The starting design is an antibody Fv, made of heavy-chain (HC) and light-chain (LC) variable domains, modelled against a bacterial molybdopterin synthase sulfur carrier subunit.

Target sequence: MRVNVHFYGFVRDVVDTSRIAIETSQDISVRELLDLASKRFGEALRERLLSGSGELQANVRVFVGEDETASLETPISDGQNGSTEVKVFVLSATAGG

Starting design: VH: EVQLVESGGGLVQPGGSLRLSCAASGFTGRMNLIHWVRQAPGKGLEWVGWILIPYDFPDYADSVKGRFTISADTSKNTAYLQMNSLRAEDTAVYYCARRRGSSSYWGQGTLVTVSS VL: DIQMTQSPSSLSASVGDRVTITCRASQDIIDFPAWYQQKPGKAPKLLIYSAHNLQSGVPSRFSGSGSGTDFTLTISSLQPEDFATYYCQQHLNELWTFGQGTKVEIK

Folding the sequences together gives this model.
């Protein structure tokens, strides 16, 4: 399974490209996907996307295809032709509240 | 049925302002990403920007940054294009559009004429 | 900033002709471009949403191809209803860029 991850908004200072592909032989969750992306771009990305408790930051939205994920534990299934699009929006510079 | 309807076009003087609306109806998906695209008379299509309506989160083409503002009223599922400091080259038919997978939805367009 | 350059700007053709329109991206766009048809006074209509994938209801005489930065729309046997302007579009990260268009006219 190939998952294409796209980054939008207030995240460009912590990623060197706005799109990456992640190849996996098994189903993974949104959480596992974000962990893999963080391994590639470093802890700065993880801290931008996830709180210290491992929850999605309040200013971050994740879409699997056209659907916003309800939970980081949501499984990512194969899309058409064995690939899936995931879009990560960082809506503001800070998670503030 | 899925529809996009633009409104608010008209004649305006250079340096003036105008606000366009794009009312979206019949969509059931979560990601309602609406694009604005314009077409000057006899010319090609030019992307203006987009907005992620549920979160009022826009982005813009470089040609309009600082002059145009895209916003949303999420309760009405409506996007707005506020155009300021208008120039003759902004004369165009303005479309709102959405792609969802293999589907493509476009409004009928609304004409903006910037002329003395 | 990705530029999409179409060629030719216009062409004249007869019914039954094979028509080829090219589109060049200024850099690798990763995804294949979409292709649109537009008739006067109408909104653009999606023909091809990626590479080889026709939109539902689009005749099989339309096809898309290409790799890298060079892409092609082909009409294998031009029909009277195919006289229109055609646009390629890249949509990487929802930053849409259109080619300048190719007008297909009756010879």
């Amino acid at each position: 399974m190939r998952v294409n991850v796209h980054f939008y908004g207030f995240v460009r200072d912590v990623v060197d490209t706005s799109r990456i592909a992640i190849e996996t032989s098994q189903d993974i969750s949104v959480r596992e996907l974000l962990d893999l992306a963080s391994k590639r771009f470093g802890e700065a990305l993880r801290e931008r996307l996830l709180s210290g408790s491992g929850e999605l930051q309040a200013n971050v939205r994740v879409f699997v295809g056209e659907d916003e994920t309800a939970s980081l534990e949501t499984p990512i299934s194969d899309g058409q032709n064995g690939s899936t699009e995931v879009k990560v929006f960082v809506l503001s510079a800070t998670a503030g509240g | 049925e899925v529809q996009l309807v633009e409104s608010g076009g008209g004649l305006v003087q250079p340096g003036g302002s105008l606000r366009l609306s794009c009312a979206a109806s019949g969509f059931t998906g979560r990601m309602n990403l609406i694009h604005w695209v314009r077409q000057a008379p006899g010319k090609g299509l030019e992307w203006v920007g987009w907005i992620l309506i549920p979160y009022d989160f826009p982005d813009y083409a470089d040609s309009v940054k600082g002059r145009f503002t895209i916003s949303a009223d999420t309760s009405k599922n409506t996007a707005y294009l506020q155009m300021n400091s208008l120039r003759a080259e902004d004369t165009a038919v303005y479309y709102c559009a959405r792609r969802r997978g293999s589907s493509s939805y476009w409004g009928q367009g609304t004409l903006v004429t910037v002329s003395s | 900033d990705i530029q999409m350059t179409q060629s030719p700007s216009s062409l004249s053709a007869s019914v039954g002709d094979r028509v080829t329109i090219t589109c060049r991206a200024s850099q690798d766009i990763i995804d294949f471009p979409a292709w649109y048809q537009q008739k006067p006074g109408k909104a653009p209509k999606l023909l091809i949403y990626s590479a080889h994938n026709l939109q539902s209801g689009v005749p099989s005489r339309f096809s898309g191809s290409g790799s890298g930065t060079d892409f092609t729309l082909t009409i294998s046997s031009l029909q009277p209803e195919d006289f229109a302007t055609y646009y390629c579009q890249q949509h990487l990260n929802e930053l849409w860029t259109f080619g300048q268009g190719t007008k297909v006219e009756i010879k």

Residues are numbered sequentially along each chain, and those without an HC or LC prefix belong to the target. All structures and changes in binding are computed, and none has been confirmed by experiment.

In CDR-H2, HC Trp50, Leu52, Tyr55 and Phe57 cover a largely hydrophobic surface formed by Gly9, Phe10, Phe63, Phe89 and Leu91, and HC Tyr55 also hydrogen-bonds to Arg61 and Glu68. HC Met31 makes a backbone hydrogen bond with Glu66, a loop residue that HC Arg98 and Arg100 also contact. LC Asp31 forms a salt bridge with Arg19, while LC Asn93 hydrogen-bonds to His6 and Ser18. Each variant is compared with the reference, the best design so far, which at first is this one.

Is the variant with HC G101R and LC L92I better than the reference, worse, or the same? It is predicted to bind better. HC Gly101 in CDR-H3 makes no lasting contact, whereas arginine reaches Glu85 for a salt bridge, despite lying near the positive Arg2. LC Leu92 in CDR-L3 only grazes Arg19, and isoleucine has no lasting contact. Elsewhere, HC Met31 gains Phe89 and LC Asp31 loses its salt bridge. The new charge pair may help, but the two effects cannot be separated. Both mutations enter the reference.

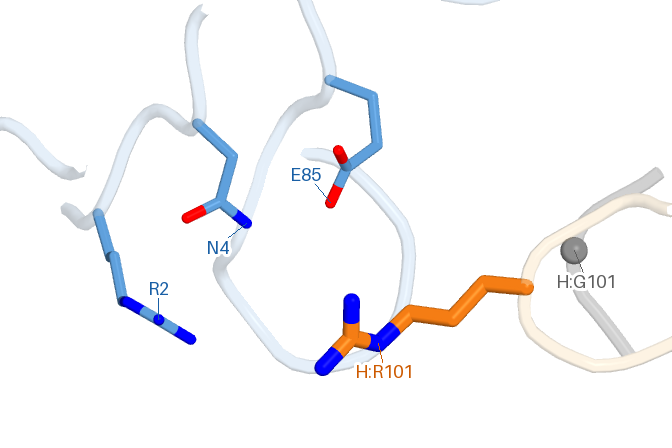
HC G101R near Arg2, Asn4 and Glu85, with the old binder laid onto the new pose; in close-ups the old side chain is gray, the new one orange and target residues blue. The close-ups each come from a single predicted structure, whose polar contacts are dashed; the description keeps to bonds found in a majority of the models.

Is there any binding benefit from HC R101K? Neither benefit nor harm is predicted, so arginine stays. Lysine gives up the Glu85 salt bridge and only brushes Gln80, but it also escapes Arg2, and HC Arg30 pairs with Glu68. These changes may offset one another, and the Glu85 bridge does not appear essential.

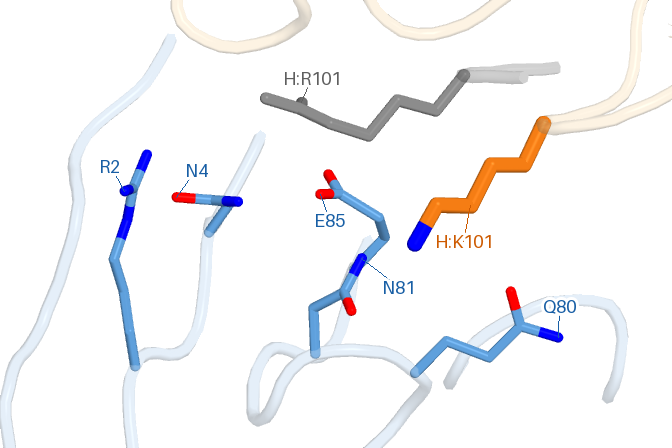
HC R101K with Arg2, Asn4, Gln80, Asn81 and Glu85.

Does the antibody bind better with HC R30N and LC F32E? No, predicted binding is about the same, and neither is kept. In CDR-H1, HC Arg30 hardly meets Glu66, while asparagine hydrogen-bonds to the Glu66 backbone and to Glu68. In CDR-L1, LC Phe32 rests against Arg19, a contact that glutamate loses despite its complementary charge. A gain on one chain may cancel a loss on the other.

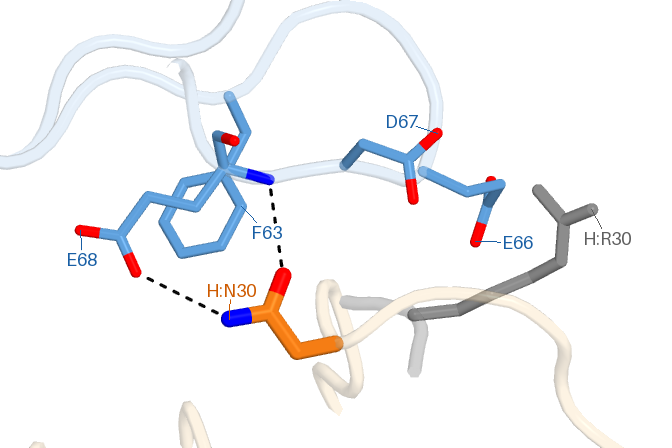
HC R30N with Phe63, Glu66, Asp67 and Glu68.

How does the variant with HC G29Q and LC D31Y compare with the reference? It is predicted to be worse and is dropped. HC Gly29 and LC Asp31 only skim Glu66 and Arg2, respectively, and neither larger replacement finds a lasting partner. HC Arg30 gains a salt bridge with Asp67, while HC Met31 loses Phe89. These small shifts do not clearly explain the decline.

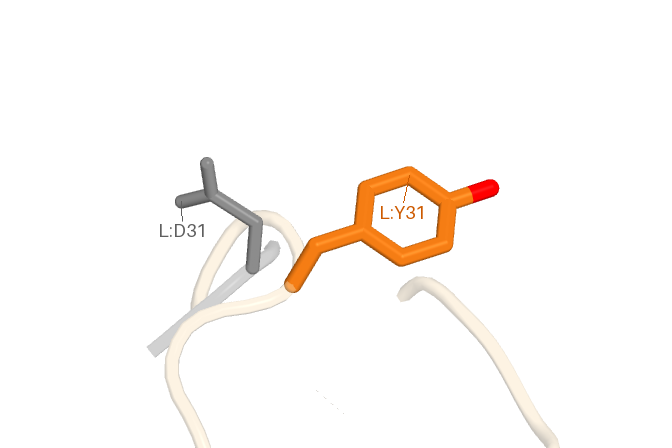
LC D31Y, with the old binder laid onto the new pose and no target residue close enough to draw.

Does LC N93D bring any benefit? Yes, a benefit is predicted. In the reference, this CDR-L3 asparagine touches and hydrogen-bonds to Ser18 in a loop. Aspartate instead hydrogen-bonds to His6 and makes a backbone hydrogen bond with Tyr8, both strand residues, while LC Ile92 settles against Arg19. A carboxylate is a strong hydrogen-bond acceptor and may seat the loop better along this strand. The mutation joins the reference.

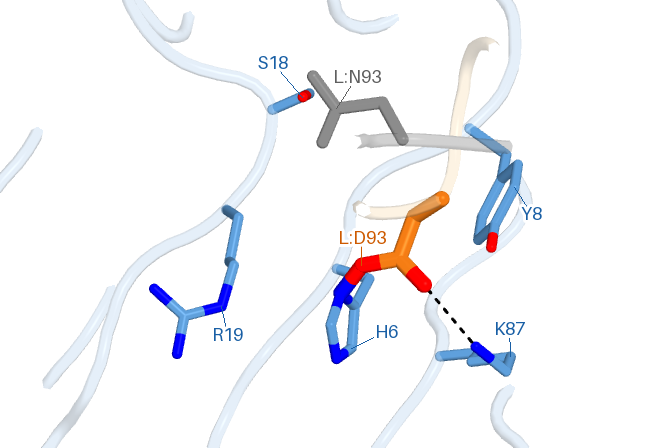
LC N93D with His6, Tyr8, Ser18, Arg19 and Lys87.

Is the target bound better with HC Y55F and HC R100W? No, the prediction is far worse, and the variant is discarded. HC Tyr55 hydrogen-bonds to Arg61 and Glu68 and lies against Leu91, while HC Arg100 forms a salt bridge with Glu66. Phenylalanine lacks the hydroxyl, and tryptophan replaces a charge with a bulky ring. The variant cannot be placed reliably on the target, so its contacts are unknown, and either mutation could be responsible.

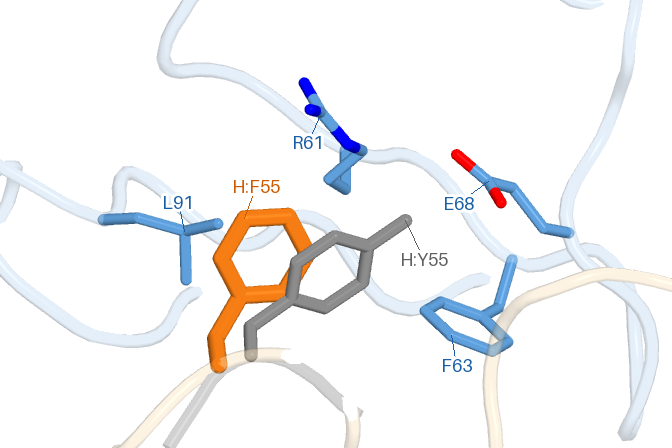
HC Y55F with Arg61, Phe63, Glu68 and Leu91.

Do HC L52S and LC F32I leave the design better, worse, or unchanged? It is predicted to be far worse, so both are left behind. HC Leu52 sits against Phe63 and Phe89, and LC Phe32 now spans Asn4, His6, Arg19 and Glu85. No dependable binding arrangement emerges for the variant. Small, polar serine is probably a poor match for two aromatic rings, though losing the broad LC ring may also contribute.

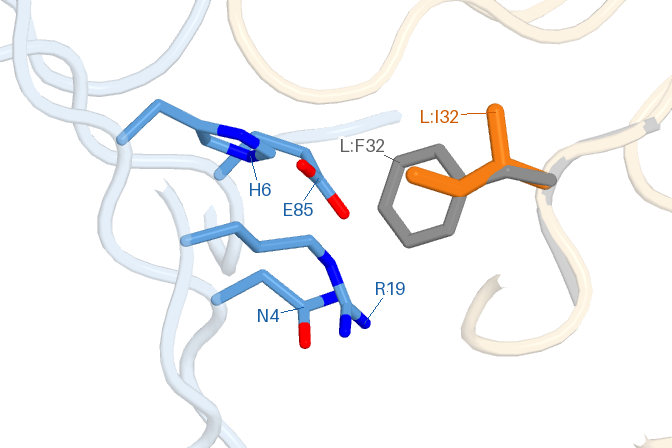
LC F32I near Asn4, His6, Arg19 and Glu85, with the variant laid onto the earlier design's pose.

Is anything gained from HC Y55M and LC I30V? No, the pair is a large predicted liability and is not kept. Methionine lies against Arg61, Phe63 and Leu91 but loses the tyrosine's hydrogen bonds to Arg61 and Glu68, and HC Leu52 loses Phe63. LC Val30 rests against Arg19, which isoleucine only grazes. The missing hydrogen bonds are the likelier cause, suggesting that hydrophobic contact alone is not enough here.

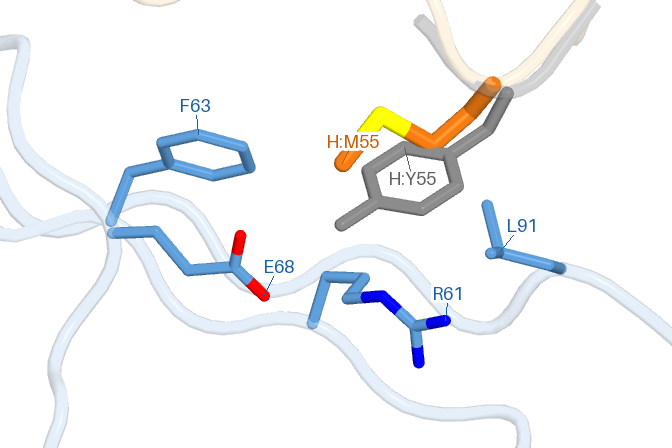
HC Y55M with Arg61, Phe63, Glu68 and Leu91.

Does HC R99F improve binding? No, the prediction is about the same, and the reference stands. Neither side chain at this CDR-H3 position holds a contact with the target, which probably explains the tolerance. Nearby, HC Arg101 gains a hydrogen bond to Ser83 and LC Ile92 a backbone one to Ser18, while HC Met31 loses Phe89.

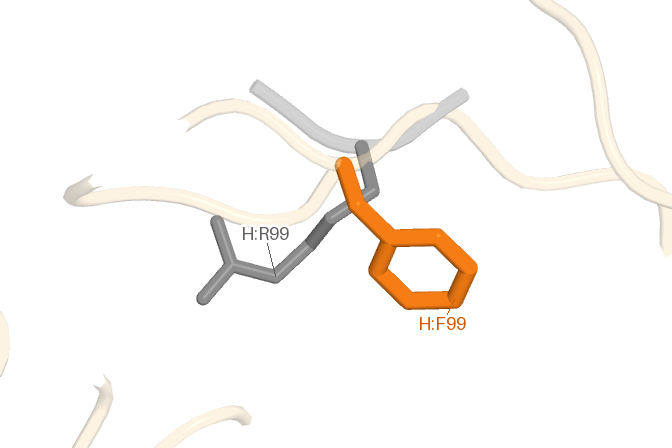
HC R99F, with no target residue close enough to draw.

Where does the variant with LC D31A and LC F32L stand against the reference? It is predicted to bind worse and is set aside. LC Asp31 has only marginal contact with Arg2 and Arg19, but LC Phe32 covers Asn4, His6, Arg19 and Glu85. Neither replacement keeps hold of the target. The ring may matter more now than when LC F32E was tried and it covered only Arg19, although removing a negative charge near two arginines could also hurt.

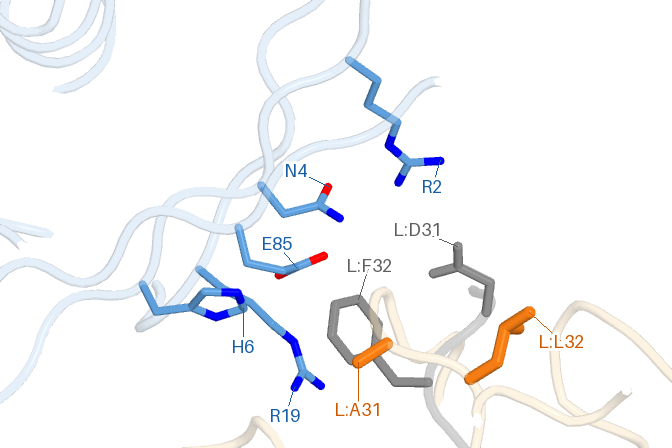
LC F32L and LC D31A with Arg2, Asn4, His6, Arg19 and Glu85.

Do HC Y55F and LC D93N offer any advantage? None: predicted binding is far worse, and both are rejected. Phenylalanine touches Arg61, Phe63 and Leu91 without the hydrogen bonds to Arg61 and Glu68, and HC Leu52 again loses Phe63. LC Asn93 leaves His6 and Tyr8 and returns to Ser18. That reversal undoes an earlier gain, but the drop is larger than the gain was, which suggests that the tyrosine hydroxyl matters too.

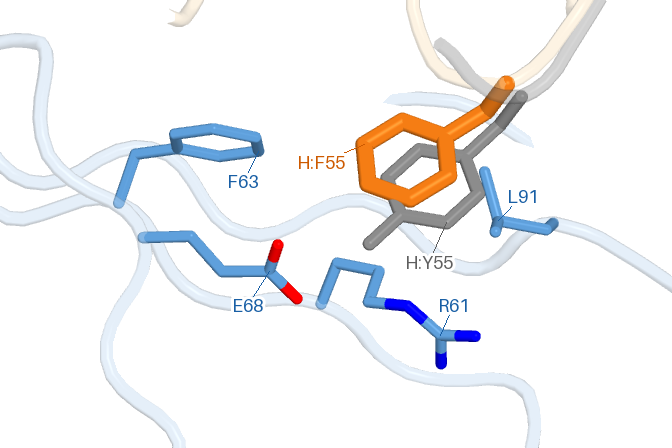
HC Y55F with Arg61, Phe63, Glu68 and Leu91.

Does the antibody hold the target better with HC F57I? No, it is predicted to do far worse, so phenylalanine stays. The CDR-H2 ring lies across Gly9, Phe10, Phe89 and Leu91, whereas the isoleucine variant has no trustworthy placement. Isoleucine is hydrophobic too, but its shorter, branched shape probably cannot cover this patch as a flat ring does.

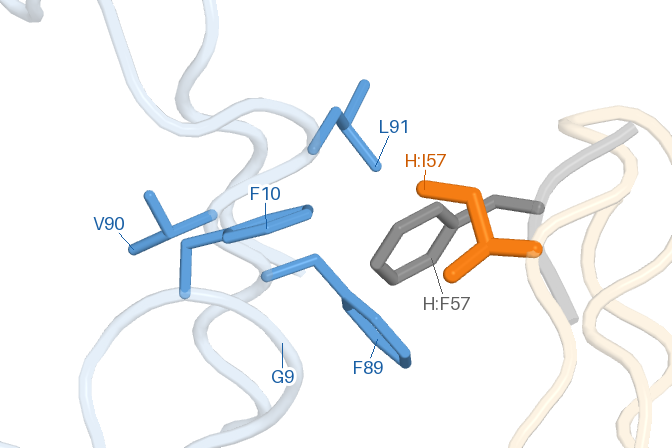
HC F57I with Gly9, Phe10, Phe89, Val90 and Leu91.

Is the HC F57N variant better, worse, or level with the reference? It is far worse in the prediction and is not kept. Asparagine puts a small polar amide in place of the ring that covers the same nonpolar patch, and the bound arrangement is again uncertain. Together, these two single mutations point to a need for a large, probably aromatic, side chain.

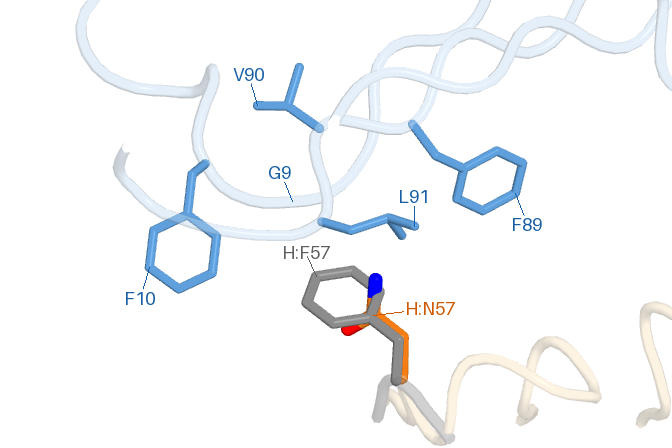
HC F57N with Gly9, Phe10, Phe89, Val90 and Leu91.

Is there a benefit from HC R100L and LC H91D? Yes, binding is predicted to improve. HC Leu100 stays against Glu66 without the arginine's salt bridge. In CDR-L3, LC His91 has no lasting contact, whereas aspartate forms a salt bridge with Arg19 and a backbone hydrogen bond with His6. HC Gly29 gains a backbone hydrogen bond to Glu66, HC Leu33 meets Lys87 and HC Arg101 lies against Glu85, while HC Met31 loses Phe89. The new aspartate contacts are a plausible cause, though neither mutation is tested alone. Both enter the reference.

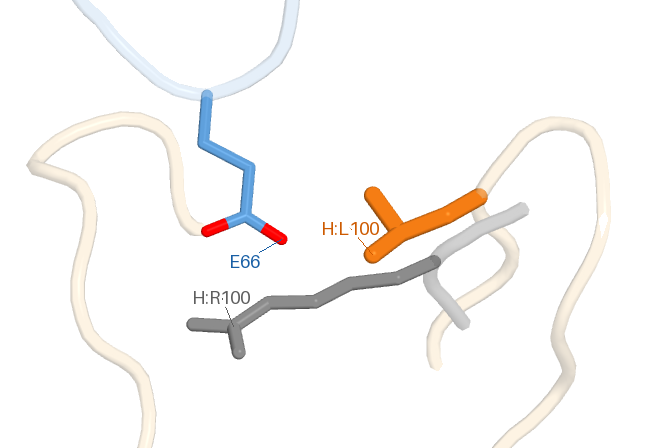
HC R100L with Glu66.

Is binding stronger with HC Y55M and LC D91Y? No, it is predicted to be far worse, and the reference is unchanged. Methionine cannot reproduce the tyrosine's hydrogen bonds to Arg61 and Glu68, and LC Tyr91 lacks the charge that pairs with Arg19. With no reliable model of the complex, the loss cannot be divided between them.

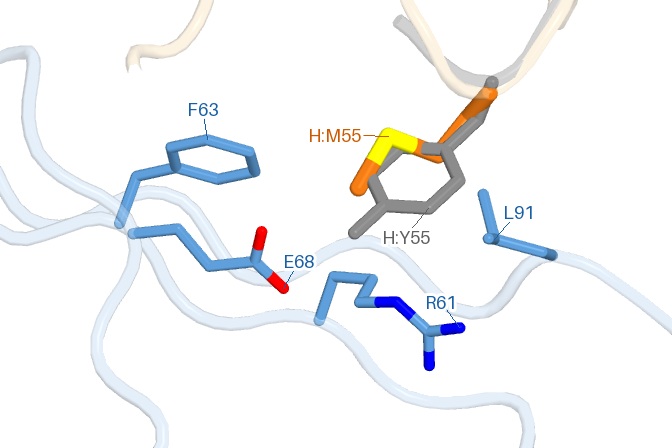
HC Y55M with Arg61, Phe63, Glu68 and Leu91.

How do HC Y55L and LC D91N compare with the reference? They are predicted to be far worse and are dropped. Leucine offers Arg61 and Glu68 no polar group, and asparagine keeps the aspartate's shape without its charge for Arg19. The variant's position on the target is again unresolved. Every variant lacking HC Tyr55 has fared poorly, though always with a second mutation, so this one says little about LC Asp91 itself.

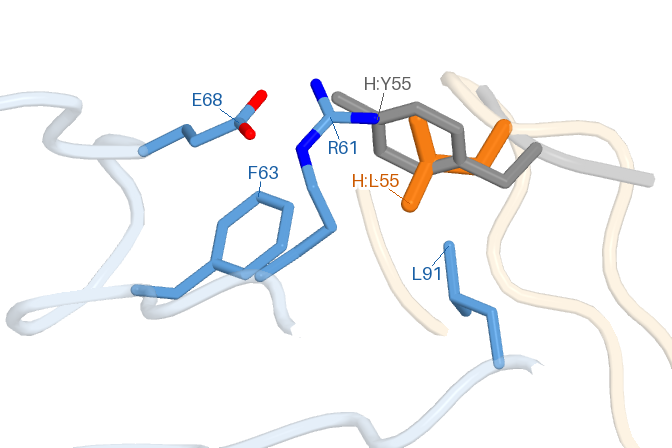
HC Y55L with Arg61, Phe63, Glu68 and Leu91.

Does HC R30T add any benefit? The prediction shows no benefit and no harm, so arginine remains. Threonine keeps the backbone hydrogen bond with Glu66 and adds a hydrogen bond to the Glu68 backbone, while HC Gly29 loses its bond to Glu66. This position seems to work mainly through its backbone, leaving latitude for the side chain.

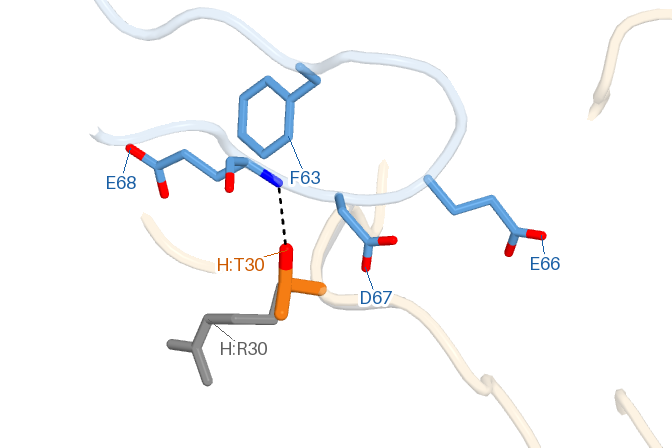
HC R30T with Phe63, Glu66, Asp67 and Glu68.

The best design overall carries HC R100L and G101R with LC H91D, L92I and N93D. It is predicted to bind far better than the starting design, with moderate confidence in the modelled interface.

Final design: VH: EVQLVESGGGLVQPGGSLRLSCAASGFTGRMNLIHWVRQAPGKGLEWVGWILIPYDFPDYADSVKGRFTISADTSKNTAYLQMNSLRAEDTAVYYCARRLRSSSYWGQGTLVTVSS VL: DIQMTQSPSSLSASVGDRVTITCRASQDIIDFPAWYQQKPGKAPKLLIYSAHNLQSGVPSRFSGSGSGTDFTLTISSLQPEDFATYYCQQDIDELWTFGQGTKVEIK

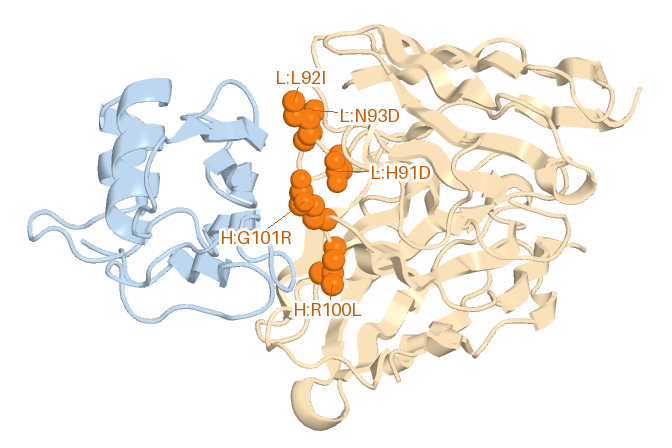
The whole final complex, with the target pale blue, the binder pale orange and the side chains that differ from the start as orange spheres.

The predictions favor a binder that covers the target's hydrophobic surface with CDR-H2. The clearest preference is for an aromatic ring at HC 57, over Gly9, Phe10 and Leu91. Evidence from paired mutations also supports tyrosine at HC 55, bonding to Arg61 and Glu68, and more tentatively leucine at HC 52, against Phe63 and Phe89. On the light chain, the predictions favor aspartate at LC 93 near His6, probably aspartate at LC 91 facing Arg19, and probably phenylalanine at LC 32.

CDR-H1 holds the Glu66 loop largely through backbone hydrogen bonds. HC 30 and 99 tolerate the replacements tried, HC 100 can do without its positive charge, and HC 101 accepts arginine or lysine. The changes to avoid are those that shrink the CDR-H2 hydrophobic side chains, remove the HC Tyr55 hydroxyl or strip the acidic groups from CDR-L3.